The starting design is a 113-residue nanobody that sits against a helix of NreC, an oxygen regulatory protein from Bacillota, using all three of its binding loops (CDRs) and part of its framework. All structures and binding effects described here are computed predictions, not experimental findings.

Target sequence: MLFDPGVTVKIVKAFNSINNEKQDKVEKDNDKLELLTAREKEVAKLIATGKSNKEICNLLFLTEGTVKNYVTRILEKLELNSRTELAVFISKGDI

Starting nanobody: DVQLQASGGGSVQAGGSLRLSCVASQNVSSFFGVGWYRQVPGSQRERVALIFDDRTYYAGSVEGRFTISRDNAKNSIYLQMNNLKPEDSAVYYCRAVTDNFYWGQGTQVTVSS

Predicted starting complex, target first:
């Protein structure tokens, strides 16, 4: 890559813009986690460790209907579309 | 199962208004949440507005211009869209959150400059 002050400035600006966007996204994702109740966080953690709804029922003494309610509530609050996305999201968060 | 029927889409000039409606087959008061999403071709659906546990949430791009509401007596969810911009052009979908997720059929909104 040729050394050129104009190119270097563009690369630095692009790099800073990308980093700012990533930092803003992480802060927004952590803000979303605060929307979860303590029980919702507990269910989310179990999903992230690969537990099925039936296993969660047994571990938390909940009905299958209640676990389904938690899953849809968690996914909607976090703006996620699947249990796989939830598992990834929780693996990156502070819970 | 919950069935949702969305309507009210159409074409409007920038700065104009539209009101979307969505009628549910069951009592909307029993849902955890109701919302509106939109999608442009080639992109994922994005959430535009949500009522969840009696709180309202908006995407930053529409806050102050769009208002979500529901009418429990009519089993209906509305999206009032004011000061529309070409960037708001999309297919809009209503969504219900219960023990499952339910989607309405899309309704096209087209905003011309």
């Amino acid at each position: 890559m040729l050394f050129d002050p104009g190119v270097t400035v563009k690369i630095v600006k692009a790099f800073n813009s990308i980093n700012n966007e990533k930092q803003d996204k992480v802060e927004k994702d952590n803000d979303k986690l605060e929307l979860l109740t303590a029980r919702e966080k507990e269910v989310a953690k179990l999903i992230a460790t690969g537990k099925s709804n039936k296993e969660i029922c047994n571990l938390l003494f909940l009905t299958e209907g209640t676990v389904k309610n938690y899953v849809t509530r968690i996914l909607e609050k976090l703006e996620l579309n699947s249990r796989t996305e939830l598992a990834v999201f929780i693996s990156k968060g502070d819970i | 199962d919950v069935q949702l029927q969305a309507s009210g889409g159409g074409s409007v000039q920038a700065g104009g208004s539209l009101r979307l409606s969505c009628v549910a087959s069951q009592n909307v008061s029993s849902f955890f949440g109701v919302g509106w999403y939109r999608q442009v071709p080639g992109s994922q659906r994005e959430r535009v507005a949500l009522i969840f546990d009696d709180r309202t949430y908006y995407a930053g791009s529409v806050e102050g211009r769009f208002t979500i509401s529901r009418d429990n007596a009519k089993n209906s969810i509305y999206l009032q869209m004011n000061n529309l911009k070409p960037e708001d052009s999309a297919v809009y979908y209503c969504r219900a959150v219960t023990d499952n997720f339910y989607w309405g059929q899309g309704t096209q909104v087209t905003v011309s400059s």

Residues are numbered sequentially along each chain, not by an antibody scheme, and belong to the nanobody unless marked as the target's. The interface centers on target E76, which forms salt bridges with R47 and R95, takes a hydrogen bond from Y37 and lies against L50, F52 and V97. In CDR1, F32 rests on target N69 and R73. In CDR2, D53 pairs with target R73, and in CDR3, V97, T98 and F101 gather around target T72.

Trial 1 makes Y57E+D99G, and the prediction is that binding falls sharply. Y57 in CDR2 only grazes target L35, and D99 in CDR3 only grazes target K68, N69 and T72, yet the variant has no dependable bound position. Such light contacts do not explain the loss, although a charge near leucine or a more flexible loop might contribute.

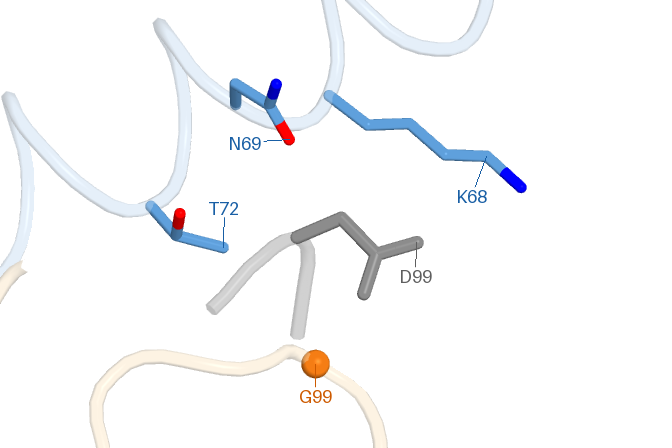
D99G is overlaid on the earlier pose near target K68, N69 and T72, with the old side chain gray, the new residue orange and target residues blue. These views use one predicted model apiece and draw its polar contacts as dashes; the discussion ignores those that don't recur across predictions.

In trial 2, R95M+V97M, placed in the starting design, shifts predicted binding very unfavorably. R95 originally pairs with target E76, while V97 fits against target T72 and E76. Methionine offers neither arginine's charge nor valine's compact shape, and either difference could be why the variant cannot be placed reliably.

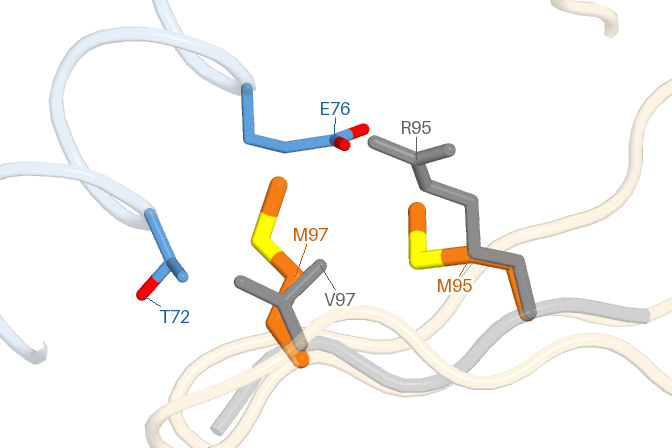
R95M+V97M is shown on the earlier pose beside target T72 and E76.

The mutant of trial 3, R95Y+D99Q, is classed as strongly reducing predicted affinity. Tyrosine cannot reproduce the salt bridge from R95 to target E76, and glutamine alters the light contact at position 99. No convincing complex emerges. The salt bridge is the likelier cause, but this pair does not separate the two substitutions.

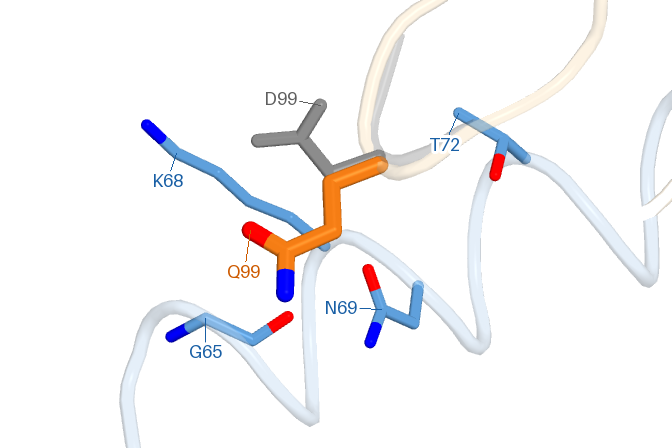
D99Q is shown on the earlier pose near target K68, N69 and T72.

Trial 4 tests F52M, and its predicted binding ranks above that of the starting design. Methionine covers the same target residues as the CDR2 phenylalanine: R73, E76 and K77. These charged residues have nonpolar stems, which a flexible chain may follow better than a rigid ring. Nearby, R95 settles against target E76 as R47 loses its salt bridge to it, and D53 gains a salt bridge to target K77 while approaching the like-charged target E40. F52M is carried forward.

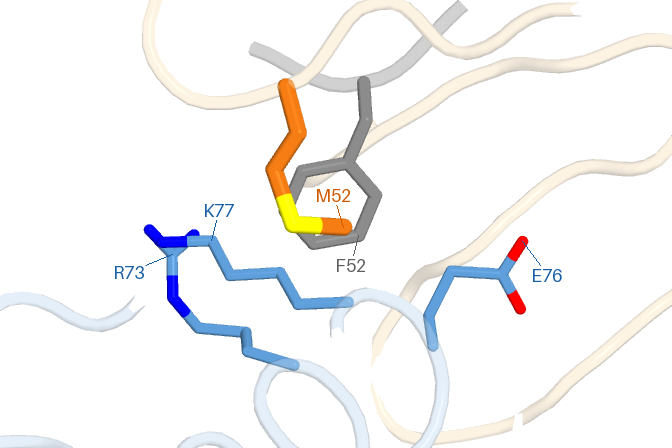
F52M is shown with target R73, E76 and K77.

Introduced into the best design so far in trial 5, D54P+R55P produces a gain in predicted binding. Beforehand, D54 has no lasting contact and R55 only brushes target E34 and L35. Afterward, P54 rests on target T37 and hydrogen-bonds through its backbone to target K77, while P55 lies against target L35. The backbone of M52 also bonds to target R73. D53 gives up both its salt bridges, along with its closeness to target E40. Proline restricts the backbone, so the pair may hold CDR2 in a shape whose close fit outweighs the lost charge pairs. Both prolines are kept.

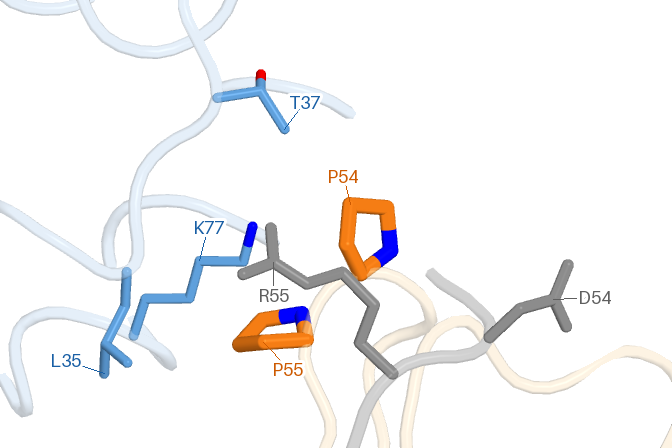
D54P+R55P is shown with target L35, T37 and K77, the old nanobody overlaid on the new pose.

In trial 6, the modelled interaction of the Y57I+R95F variant loses much of its strength against the best design so far. Y57 by now packs against target L35, and R95 both touches and pairs with target E76. Isoleucine reshapes the first contact and phenylalanine removes the charge from the second. The resulting pose is too uncertain to show which matters more.

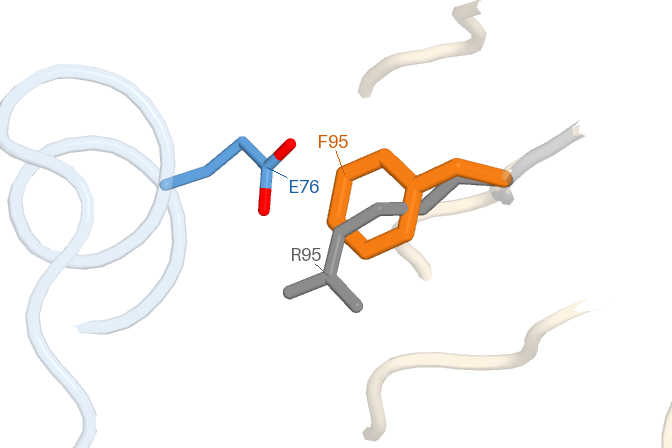
R95F is shown on the earlier pose beside target E76.

For M52N+F101V in trial 7, the call is that predicted binding is far down. M52 spans target R73, E76 and K77, and F101 covers target T72, L75 and E76. Asparagine is shorter and more polar than methionine, and valine lacks the ring's reach. Both may strip nonpolar cover from the helix, though the variant gives no trustworthy structure to confirm this.

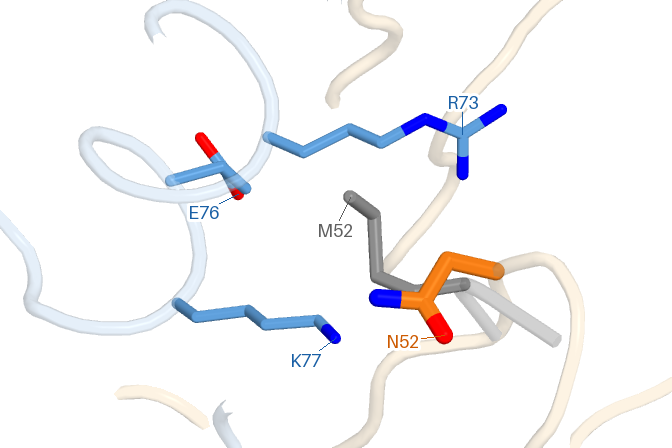
M52N is shown on the earlier pose with target R73, E76 and K77.

In trial 8, M52A, placed alone in the best design so far, moves computed binding steeply downward, and no clear binding arrangement remains. Alanine could in principle keep the backbone hydrogen bond to target R73, but its methyl group cannot stretch across target R73, E76 and K77. The side chain's bulk therefore appears to be needed, and methionine stays.

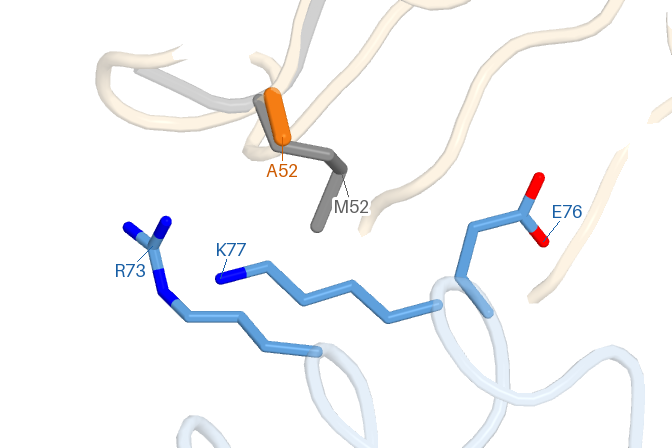
M52A is overlaid on the earlier pose beside target R73, E76 and K77.

Trial 9 gives the mutant R95E+F101H, predicted to be strongly affinity-reducing. Glutamate puts a negative charge where R95 complements target E76, and histidine brings a smaller, more polar ring to target T72, L75 and E76. Repulsion and poorer packing are both plausible, but without a reliable pose neither can be singled out.

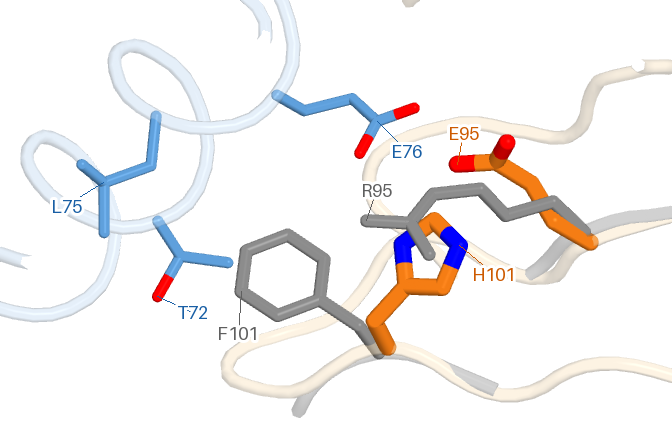
R95E+F101H is shown on the earlier pose with target T72, L75 and E76.

Evaluation of P55F+Y57F in trial 10 places its predicted binding far below the best design so far. P55 and Y57 both lean on target L35, whereas the variant finds no well-defined position. Both replacements are hydrophobic, so nonpolar character alone seems insufficient here. The lost proline constraint, the added bulk or the missing tyrosine hydroxyl could each be responsible.

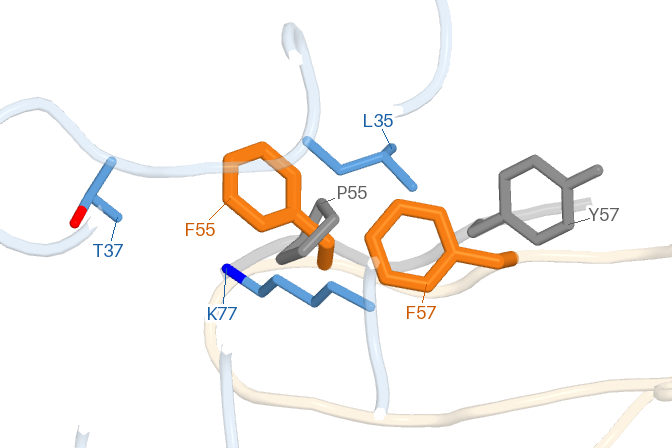
P55F+Y57F is shown with target L35, T37 and K77.

Trial 11 introduces F32V+Y57W, which yields a gain in modelled binding. V32 keeps the packing of F32 against target N69 and R73, gives up target T72 and adds a backbone hydrogen bond to target R73. W57 lies on target L35, as the tyrosine does, but with a broader ring. In CDR3, V97 regains its packing against target T72, and T98 regains its backbone hydrogen bond to that residue. A smaller CDR1 side chain may let the loops settle, and tryptophan may cover the leucine better, but their contributions are not separated. Both are carried forward.

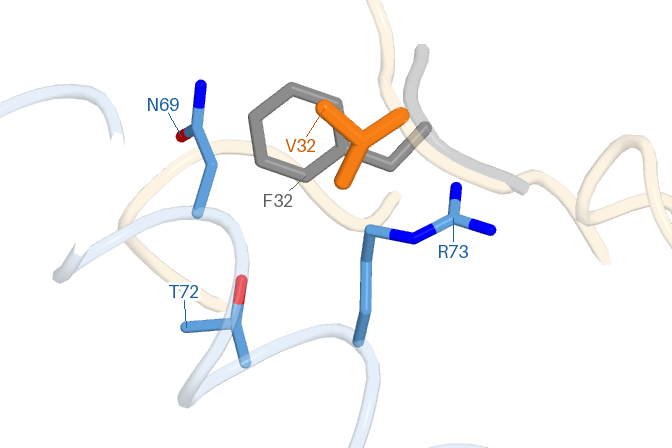
F32V is shown with target N69, T72 and R73.

In trial 12, the interaction made by V97R+F101Y is predicted to lose strength against the best design so far. R97 retains valine's contacts with target T72 and E76 and even adds a salt bridge to the latter. However, Y101 leaves the phenylalanine's patch on target T72, L75 and E76 for target N81. Y37 switches its hydrogen bond from target E76 to target E79, and V32 loses its contact with target N69 and its backbone bond to target R73. The extra salt bridge apparently does not repay this rearrangement.

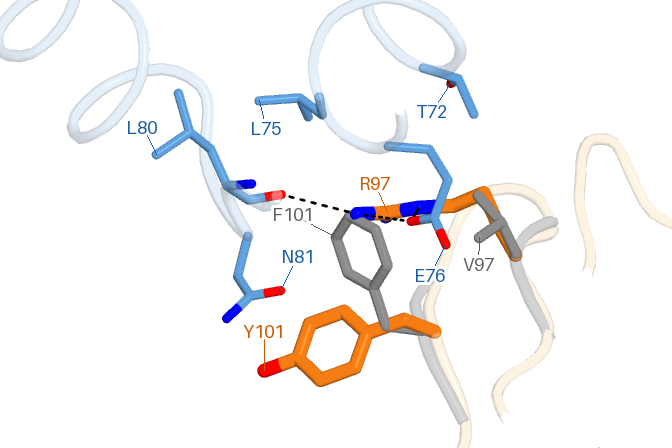
V97R+F101Y is shown with target T72, L75, E76 and N81, the old nanobody overlaid on the new pose.

The call for P54Y in trial 13 is that predicted binding is down. P54 rests on target T37 and makes backbone hydrogen bonds to target R73 and K77, whereas tyrosine holds no consistent contact. V32 and M52 also lose their backbone bonds to target R73. D53 returns to its salt bridges with target R73 and K77 and to its place near target E40. This single substitution supports the idea that proline organizes CDR2, and that those salt bridges accompany a poorer fit.

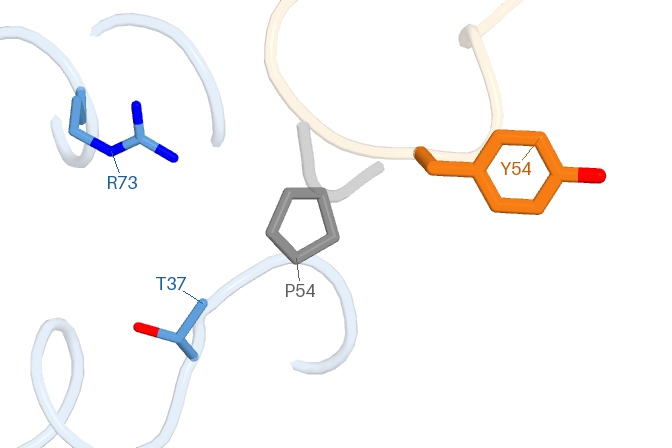
P54Y is shown with target T37 and R73.

In trial 14, V32I+R95Y, placed in the best design so far, shifts expected binding very unfavorably. Isoleucine enlarges the side chain against target N69 and R73, and tyrosine removes the positive partner of target E76. The variant cannot be positioned with confidence, like the earlier ones that replace R95, although crowding at position 32 cannot be excluded.

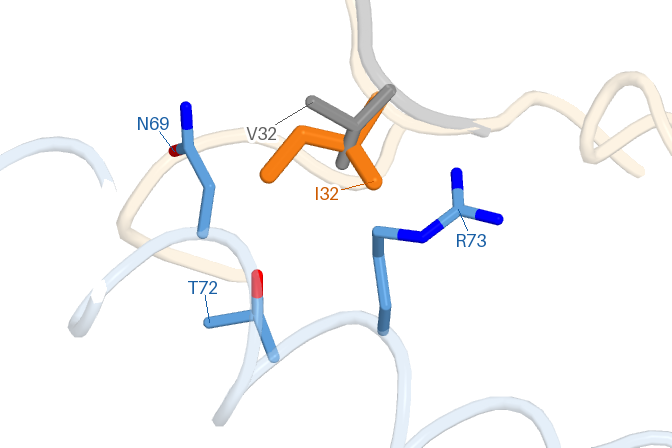
V32I is shown on the earlier pose with target N69, T72 and R73.

The mutant of trial 15, T98W+F101Y, is classed as greatly lowering predicted affinity. T98 bonds through its backbone to target T72, which W98 merely skims. Y101 likewise makes only glancing contact with target T72 and E76 in place of the packing of F101. V97 loses its contact with target T72, and V32 its backbone bond to target R73. The larger side chains may keep CDR3 from seating, though neither is tested alone.

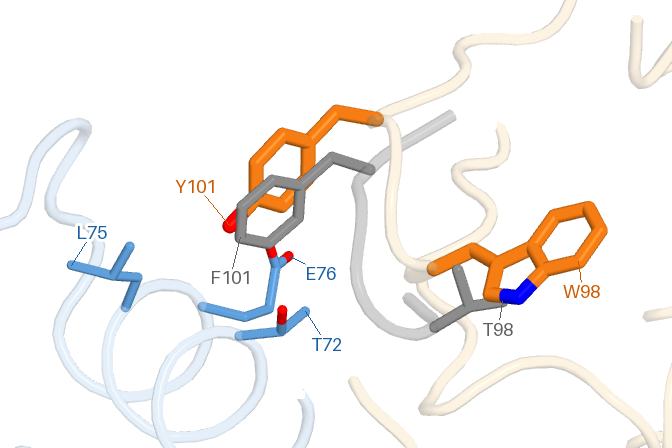
T98W+F101Y is shown with target T72, L75 and E76.

Trial 16 tests R95V, and the calculation places its binding far below the best design so far. Short, neutral valine cannot replace arginine's salt bridge to target E76 and probably cannot reach far enough to pack there. No reliable complex is found. Because this substitution stands alone, it shows that replacing R95 can be enough for a large predicted loss, consistent with every paired change at this position.

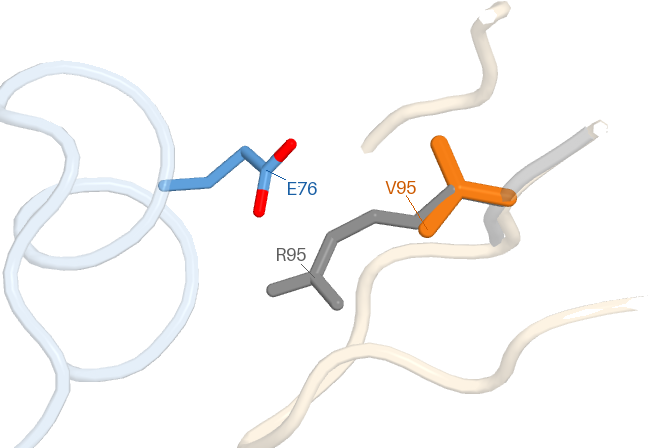
R95V is overlaid on the earlier pose beside target E76.

The overall best design comes from trial 11 and carries F32V+M52 in its loops alongside the two prolines and the tryptophan; its full set of substitutions is F32V+F52M+D54P+R55P+Y57W. Its predicted binding is far better than that of the starting design, and its interface is modelled with confidence.

Final nanobody: DVQLQASGGGSVQAGGSLRLSCVASQNVSSFVGVGWYRQVPGSQRERVALIMDPPTWYAGSVEGRFTISRDNAKNSIYLQMNNLKPEDSAVYYCRAVTDNFYWGQGTQVTVSS

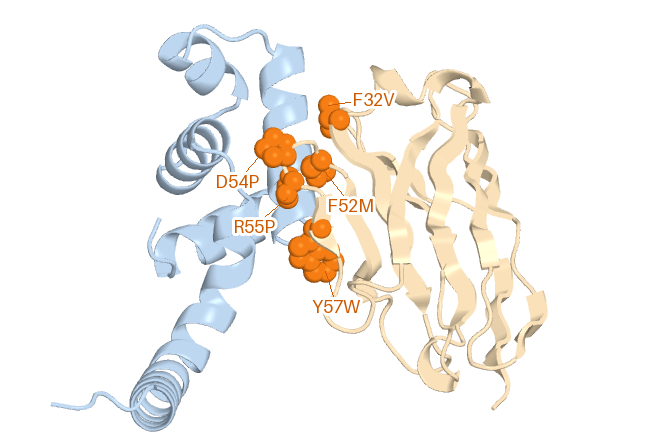
The whole final complex is shown with the target pale blue, the nanobody pale orange and the side chains that differ from the start as orange spheres.

Against this target, the predictions favor a binder that surrounds target E76, with a long, positive arginine at position 95, a hydrogen bond from Y37 and nonpolar packing from L50 and V97, while R47 pairs with target E79. Position 52 suits a long, flexible hydrophobic side chain across target R73, E76 and K77, with methionine ahead of phenylalanine and far ahead of alanine. Proline is favored at position 54, where it accompanies backbone hydrogen bonds to target R73 and K77. On the less direct evidence of paired substitutions, the predictions also favor P55 and W57 over target L35, a compact valine at position 32, and T98 and F101 against target T72, with the ring extending to target L75. They argue against replacing R95, cutting back position 52, enlarging the CDR3 side chains that face the helix, or gaining salt bridges at the expense of close packing and backbone hydrogen bonds.